# Fitting an antibody to a DUF6504 surface

The site on this DUF6504 domain-containing protein from a Chloroflexota bacterium poses a mixed chemical problem. Its strands present aromatic side chains that favor burial, close to opposite charges that need water or a suitable partner. An antibody Fv must accommodate both.

Target sequence: MATVRGAPINEPILVTAKEHGYFPKAFVWRGQRHAVQAVEQCWTTARRHWRGRVEQHCFRVRTAEATFVLSQDLTRDAWRIDQVISRKR

Starting Fv: VH: EVQLQQSGAEIVRSGASVKLSCAASGFSLRNYVIHWVKQRPEQGLEWIGWIFQTLGLTAYAPKFQGKATMTADTSSNTAYLQLSRLTSEDTAVYFCNGRGIPSLGKTHTYWGQGTTLTVSS VL: DVLMTQTPLSLPVSLGDQASISCRSSQSLVDDNGDIKLEWYLQKPGQSPKLLIYKGSNRYSGVPDRFSGSGSGTDFTLKISRVEAEDLGVYYCFQLLGKIYTFGGGTKLEIK

In silico complex, binder last:
Amino acid sequence: MATVRGAPINEPILVTAKEHGYFPKAFVWRGQRHAVQAVEQCWTTARRHWRGRVEQHCFRVRTAEATFVLSQDLTRDAWRIDQVISRKR
Amino acid sequence: EVQLQQSGAEIVRSGASVKLSCAASGFSLRNYVIHWVKQRPEQGLEWIGWIFQTLGLTAYAPKFQGKATMTADTSSNTAYLQLSRLTSEDTAVYFCNGRGIPSLGKTHTYWGQGTTLTVSS
Amino acid sequence: DVLMTQTPLSLPVSLGDQASISCRSSQSLVDDNGDIKLEWYLQKPGQSPKLLIYKGSNRYSGVPDRFSGSGSGTDFTLKISRVEAEDLGVYYCFQLLGKIYTFGGGTKLEIK
Repeated sequence: MATVRGAPINEPILVTAKEHGYFPKAFVWRGQRHAVQAVEQCWTTARRHWRGRVEQHCFRVRTAEATFVLSQDLTRDAWRIDQVISRKR
Repeated sequence: EVQLQQSGAEIVRSGASVKLSCAASGFSLRNYVIHWVKQRPEQGLEWIGWIFQTLGLTAYAPKFQGKATMTADTSSNTAYLQLSRLTSEDTAVYFCNGRGIPSLGKTHTYWGQGTTLTVSS
Repeated sequence: DVLMTQTPLSLPVSLGDQASISCRSSQSLVDDNGDIKLEWYLQKPGQSPKLLIYKGSNRYSGVPDRFSGSGSGTDFTLKISRVEAEDLGVYYCFQLLGKIYTFGGGTKLEIK
């Protein structure tokens, strides 16, 4: 990737639209709505928690404003923005 | 060229199982949800379910739980529909339908040509 | 499950007539973002279904403007302003709200 990478972020977001009940189609971050134009990559991660392993689904999504990395906590449908990626297109 | 190419017609005995295939070209299943649709002779369309293999996600219509099993192999870019304990009611044409995520309707939806399954007694 | 009721079952027309096909759902198809989760398809004999309308009223690429979708909530209509021979076949509405999806029973558009 030959682009300037934004700083890591770990902030909650509100996913306002989904496809198939799972895939983010639109979200609000810091009061601004972002429409997903494409999902560039999906993957899973896991983190250790005192009650065991917690899985997350992660999405690199392209919008008109930027490319974002979003994650979903599978146990409570809680979404966060992990990273903002700036790139040339 | 973007295409979904389905496997050829099948004639299978009652009580057996069958596995139908839907091979994608021109796009990767990693970013597409594959739907399966059944159509019995001279009847309407029935939604079976969908699969998104990259995240291990599936959904099935209640009527097809226990009857249908959807899988996919991203290395061969192919989705599969397995039907078990076949009866004459499974005789139908089966379609696959690919939808990109996000689906915009105008640029990211493709249909296979259908596979005819005939269940013989 | 969301039930989809499509009427009429058969719609005989003359070429050039206006046609109107109705679809009713057992619950609202408007999602939390205000999008209508309703599509219309045409299936010609021996072919796969083809998307005509998405989000209740948006024509898919390449679909002639004589096709229009309308409605909200639970009641939806597909209209064809002047029927041509290539429009004959079976029309289906399809709901895609949430996680479990449903086709309507179909409407056969045929010549009188």

Numbering is sequential along each chain, not by an antibody scheme. All structures and binding effects here are computed, not observed.

Initially, heavy-chain CDR-H2 covers the target's Y22, F23 and C42, while CDR-H3 follows its Q37–V39 stretch. Light-chain CDR-L1 faces target A17 and K25, and CDR-L3 meets H20–Y22. Each variant is compared with the parent sequence, the best design so far.

## 1. Heavy-chain W50I + S103K, light-chain K55Q

Predicted binding is essentially unchanged, and the parent sequence stays. In CDR-H2, W50 touches target H20, Y22 and F23, whereas the smaller isoleucine reaches only H20. In CDR-H3, S103K loses a backbone hydrogen bond to target E19. In CDR-L2, K55Q removes a positive charge near target K25, and light-chain K37 gains a salt bridge to E19. Losses and gains may cancel.

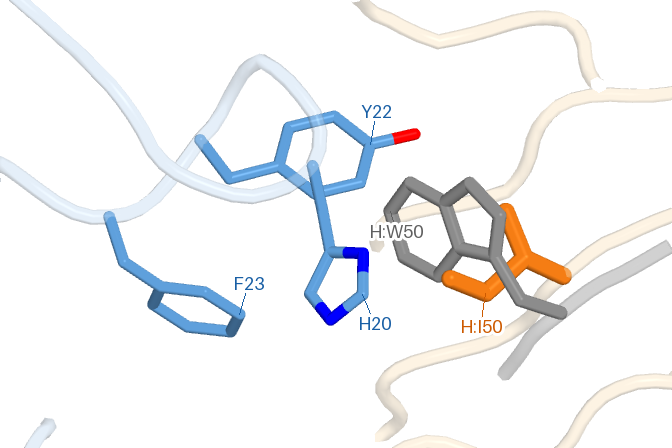
Heavy-chain W50I beside target H20, Y22 and F23, with the old side chain gray, the new one orange and target residues blue. In every panel, a dashed line is a polar contact in that particular model; the description keeps to bonds found in a majority of the models.

## 2. Heavy-chain L55K

This mutation is predicted to weaken binding greatly and is rejected. L55, in CDR-H2, nestles against target C42, W43, H57 and F59. With lysine, the model cannot place the antibody reliably. Burying a charge in this largely nonpolar patch is probably costly.

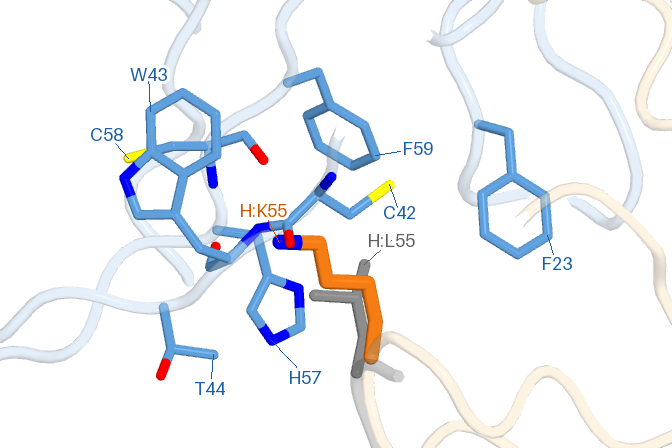
Heavy-chain L55K, overlaid on the earlier pose, near target C42, W43, H57 and F59.

## 3. Light-chain N33T + D35N + G98I

The variant ranks lower and is dropped. In the parent's CDR-L1, N33 touches target A17 and D35 pairs with target K25, while G98 in CDR-L3 grazes H20 and G21. Asparagine cannot form that salt bridge, and isoleucine could crowd the loop. The variant's pose is too uncertain to confirm either explanation.

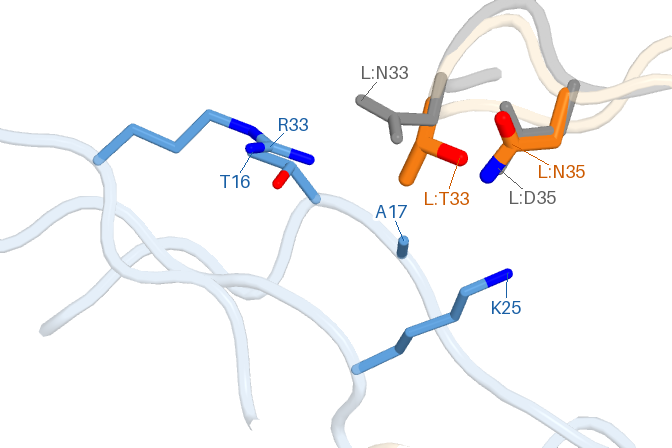
Light-chain N33T + D35N, overlaid on the earlier pose, near target A17 and K25.

## 4. Heavy-chain G105F + T107V, light-chain L96D

Predicted affinity increases, and this variant becomes the parent sequence. None of the original residues touches the target consistently. Now F105 in CDR-H3 lies against target Q37 and D96 in CDR-L3 meets target H20, while V107 makes no lasting contact. Heavy-chain V33, H35 and W50 release H20.

The phenyl ring adds packing surface, and aspartate is a plausible neighbor for histidine. Either could help, but their contributions cannot be separated.

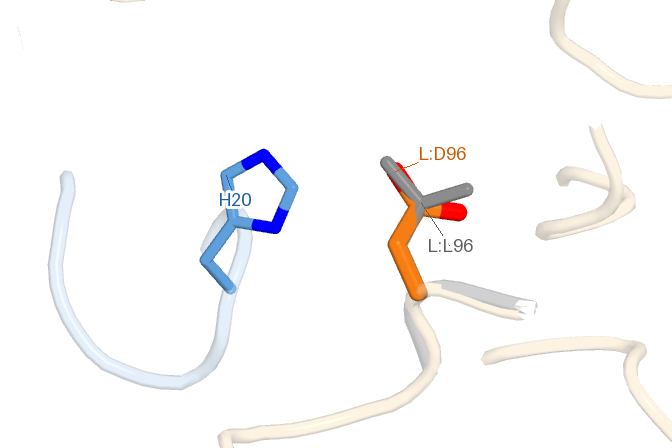
Light-chain L96D beside target H20, with the old binder overlaid on the new pose.

## 5. Heavy-chain L55D

The modelled interaction gets much weaker, so leucine stays. Aspartate hydrogen-bonds to target Y22 and T44, but gives up the packing against C42, W43, H57 and F59 and a backbone hydrogen bond to H57. Since both charges fare badly here, the patch appears to need nonpolar cover, which the new hydrogen bonds do not replace.

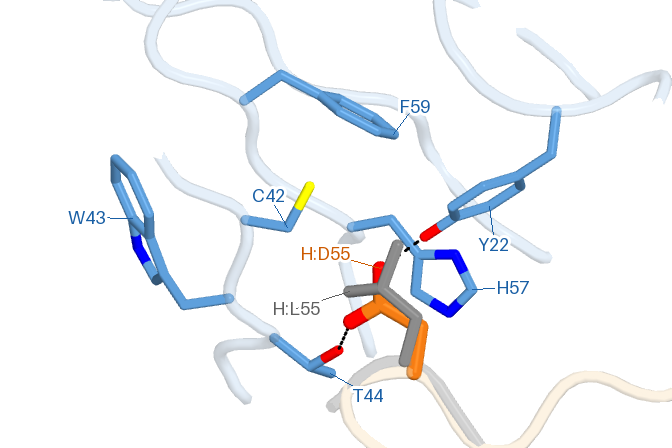
Heavy-chain L55D among target Y22, C42, W43, T44, H57 and F59.

## 6. Heavy-chain R30Y + light-chain D96M

Predicted binding is weaker, and neither mutation is kept. Position 30 in CDR-H1 only brushes target C42 with either side chain. Methionine at light-chain 96 loses most of aspartate's contact with target H20. That is the more visible change, though it is not tested alone.

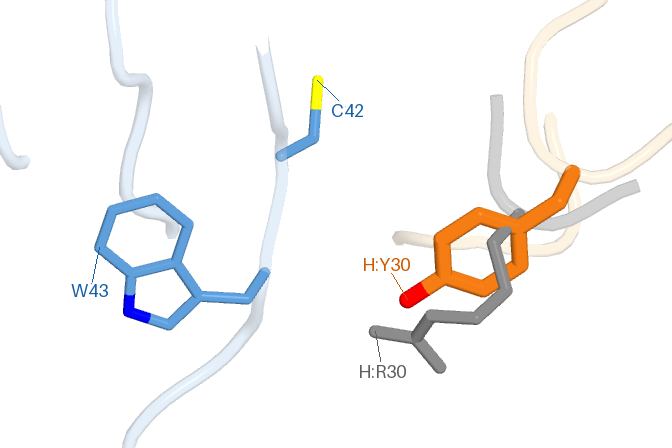
Heavy-chain R30Y near target C42 and W43.

## 7. Light-chain N33Y + K37E

The pair is predicted to strengthen binding and is carried forward. In the parent's CDR-L1, N33 touches target K25. The larger tyrosine spreads across A17, K25, A26 and A35, where small alanines leave room for a ring.

K37E trades a salt bridge with target E19 for one with K25, and now sits near the like charge of E19. Light-chain K55 takes over pairing with E19, and D96 gains a backbone hydrogen bond to target H20. Broader packing, rearranged charges or both may explain the gain.

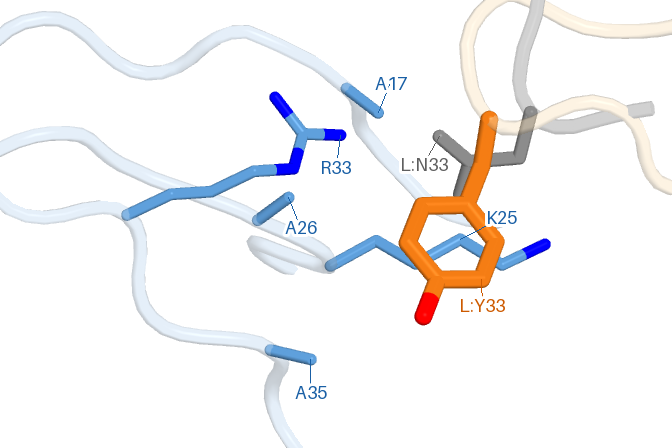
Light-chain N33Y beside target A17, K25, A26 and A35.

## 8. Light-chain D35Y

Predicted affinity decreases, so D35 remains. Tyrosine still touches target K25 but cannot form aspartate's salt bridge, and light-chain D32 loses contact with target A17. The ion pair seems worth more than relief from the nearby negative charge of target E19.

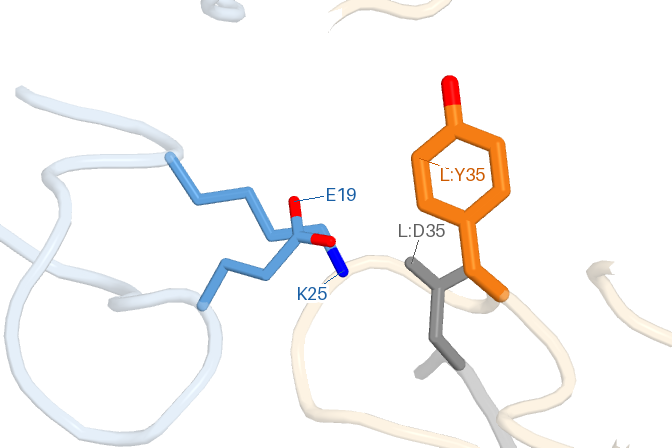
Light-chain D35Y near target E19 and K25.

## 9. Heavy-chain H108L

The modelled interaction gets stronger, and L108 joins the parent sequence. Neither histidine nor leucine at this CDR-H3 position has a persistent target contact, but nearby F105 now also reaches target A38. Leucine may adjust the loop's shape, although the contacts do not establish a cause.

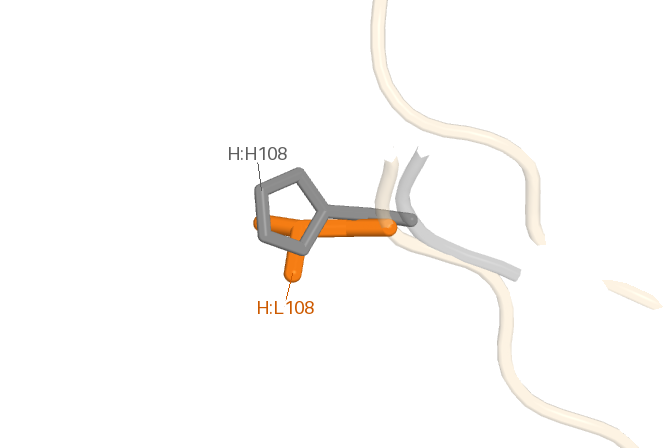
Heavy-chain H108L, with no target residue close enough to draw.

## 10. Light-chain Y101F

The variant ranks about level with the parent and is not adopted. Removing the hydroxyl from this CDR-L3 residue loses a hydrogen bond to target H20 but preserves ring packing. Light-chain D96 gains a hydrogen bond to H20, which may compensate.

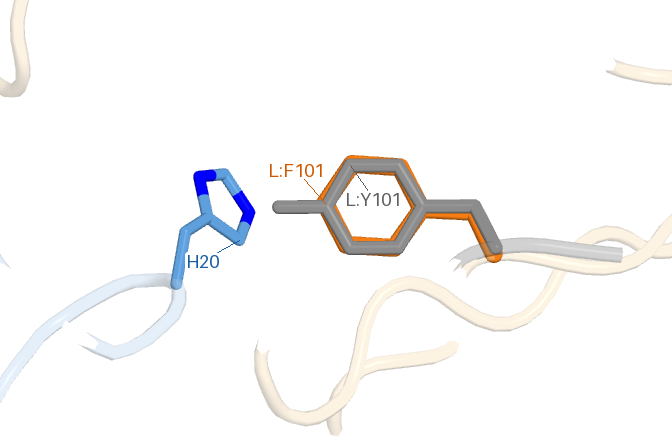
Light-chain Y101F beside target H20.

## 11. Heavy-chain L104A, light-chain D32E + K99R

Predicted affinity holds steady, leaving the parent in place. In CDR-H3, A104 keeps leucine's packing and main-chain hydrogen bond with target Q37; such a bond needs no particular side chain. E32 in CDR-L1 still touches target A17. R99 in CDR-L3 stays against target Y22 and replaces packing on G21 with a hydrogen bond to its backbone.

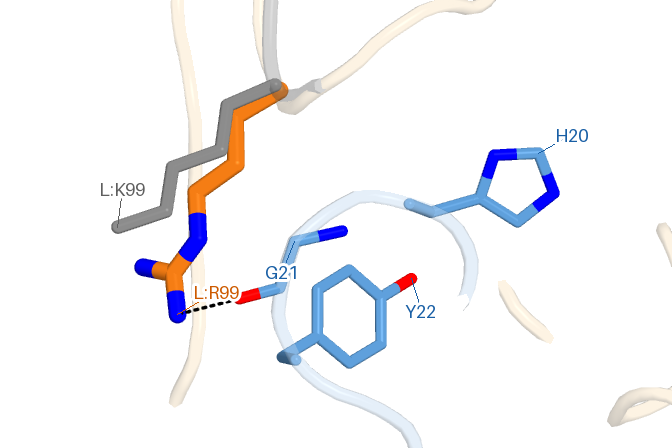
Light-chain K99R near target H20, G21 and Y22.

## 12. Heavy-chain W50F + F52Y, light-chain D96R

The modelled interaction is about as strong as before, and the mutations are set aside. The CDR-H2 swaps preserve aromatic contacts, position 50 with target Y22 and position 52 with F23 and C42. R96 keeps aspartate's contacts with target H20 and adds a hydrogen bond. In this combination at least, position 96 need not be negative.

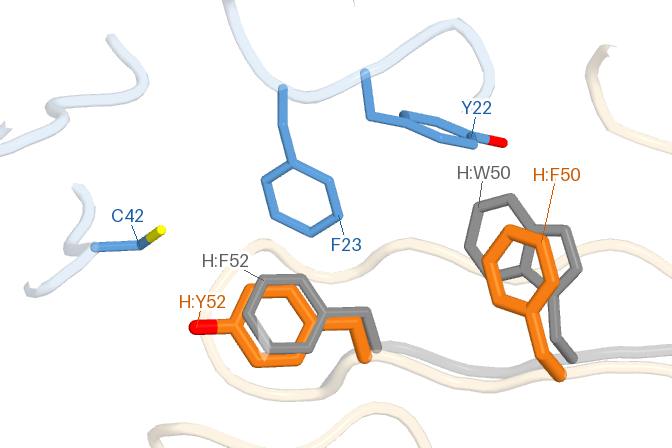
Heavy-chain W50F + F52Y beside target Y22, F23 and C42.

## 13. Heavy-chain L104Q + light-chain D35R

This variant ranks lower and is discarded. Q104 preserves the contacts with target Q37. R35 replaces the salt bridge to target K25 with a like-charge encounter, while light-chain Y33 slips off K25 and D32 leaves target A17. The charge reversal is the likelier cause, since every variant lacking D35 has ranked lower.

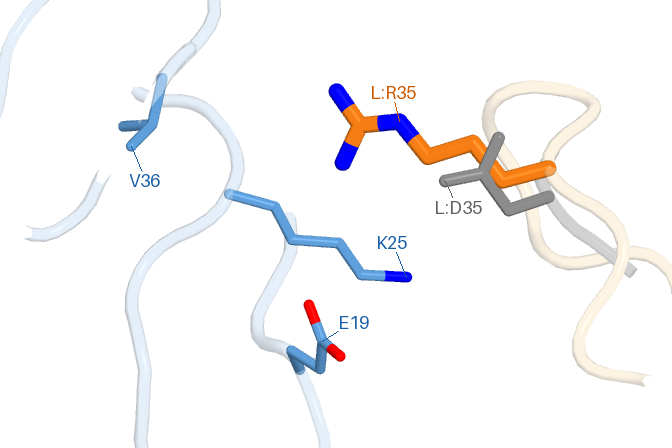
Light-chain D35R near target E19, K25 and V36.

## 14. Heavy-chain R30L

Predicted binding is comparable, so R30 is retained. Arginine only skims target C42, and leucine makes no lasting contact. This peripheral position appears to contribute little, which makes D96M the more plausible liability in variant 6.

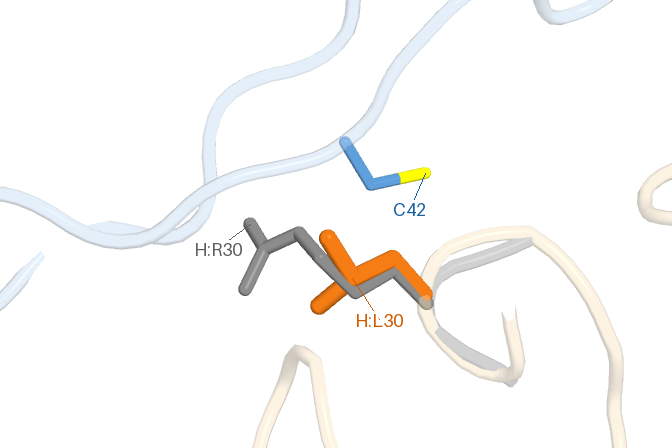
Heavy-chain R30L near target C42.

## 15. Light-chain D96Y + G98Q + Y101M

Predicted affinity decreases sharply, and the parent stands. Y96 and M101 still touch target H20, but the hydrogen bonds from both positions disappear. Q98 loses glycine's faint contact with H20 and G21, and heavy-chain F105 leaves target A38. Removing H20's polar partners together may be costly, as may replacing a flexible glycine.

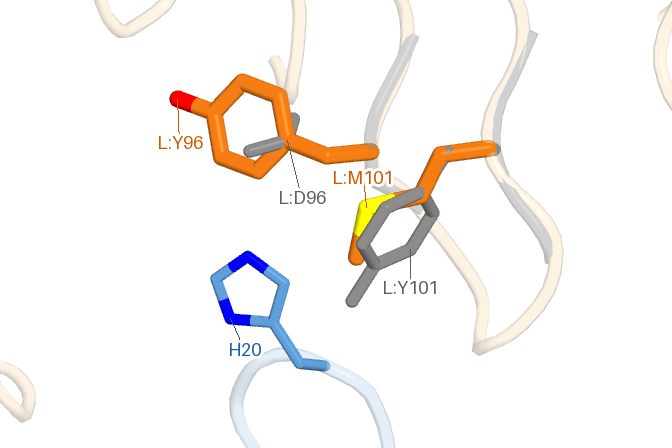
Light-chain D96Y + Y101M around target H20.

## 16. Heavy-chain V33I + F52P, light-chain E37T

Predicted binding is far weaker, and the variant is rejected. I33 in CDR-H1 maintains contact with target F23, but P52 abandons F23 and C42, and T37 loses the salt bridge to target K25. Heavy-chain L55 also comes away from target W43. Proline may distort CDR-H2 as well as removing a ring, though no single mutation can be blamed.

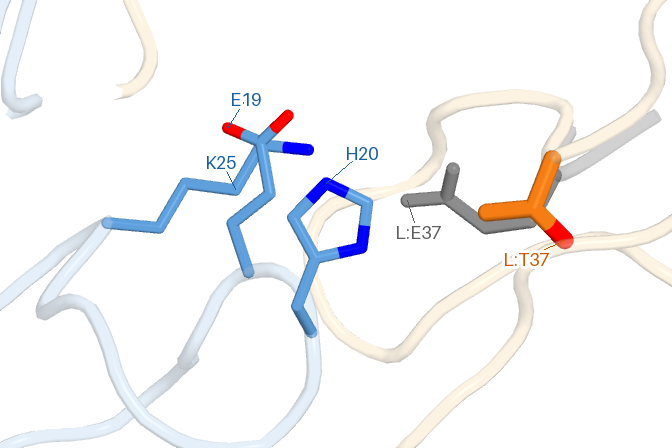
Light-chain E37T near target E19, H20 and K25.

## The resulting design

The best design is variant 9, carrying heavy-chain G105F + T107V + H108L and light-chain N33Y + K37E + L96D. It ranks far higher than the starting Fv, and its interface is modelled with confidence.

Final Fv: VH: EVQLQQSGAEIVRSGASVKLSCAASGFSLRNYVIHWVKQRPEQGLEWIGWIFQTLGLTAYAPKFQGKATMTADTSSNTAYLQLSRLTSEDTAVYFCNGRGIPSLFKVLTYWGQGTTLTVSS VL: DVLMTQTPLSLPVSLGDQASISCRSSQSLVDDYGDIELEWYLQKPGQSPKLLIYKGSNRYSGVPDRFSGSGSGTDFTLKISRVEAEDLGVYYCFQDLGKIYTFGGGTKLEIK

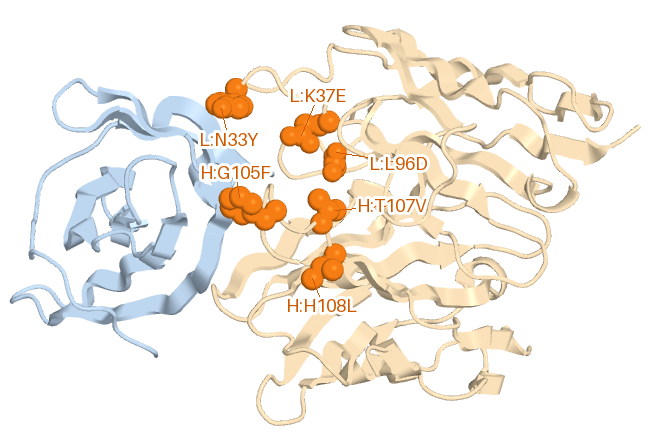
The final complex, with the target pale blue, the binder pale orange and side chains that differ from the start as orange spheres.

## What the predictions favor

On the heavy chain, the predictions favor leucine at 55 against target C42, W43, H57 and F59, with aromatics at 50 and 52 covering Y22 and F23. CDR-H3 contributes main-chain hydrogen bonds to target Q37 and V39, with F105 packed alongside and L108 apparently helping indirectly.

On the light chain, they favor acidic residues toward target K25, most clearly D35, with E37 and the broad ring of Y33 supported as a pair. K55 supplies a partner for target E19. Around target H20, the preference appears to be an aromatic at 101 and a hydrogen-bonding residue such as aspartate or arginine at 96.

The changes to avoid are a charge at heavy-chain 55 and loss of the acid at light-chain 35. Proline at heavy-chain 52 and removing H20's hydrogen-bond partners together also look risky, though both were tested only alongside other changes.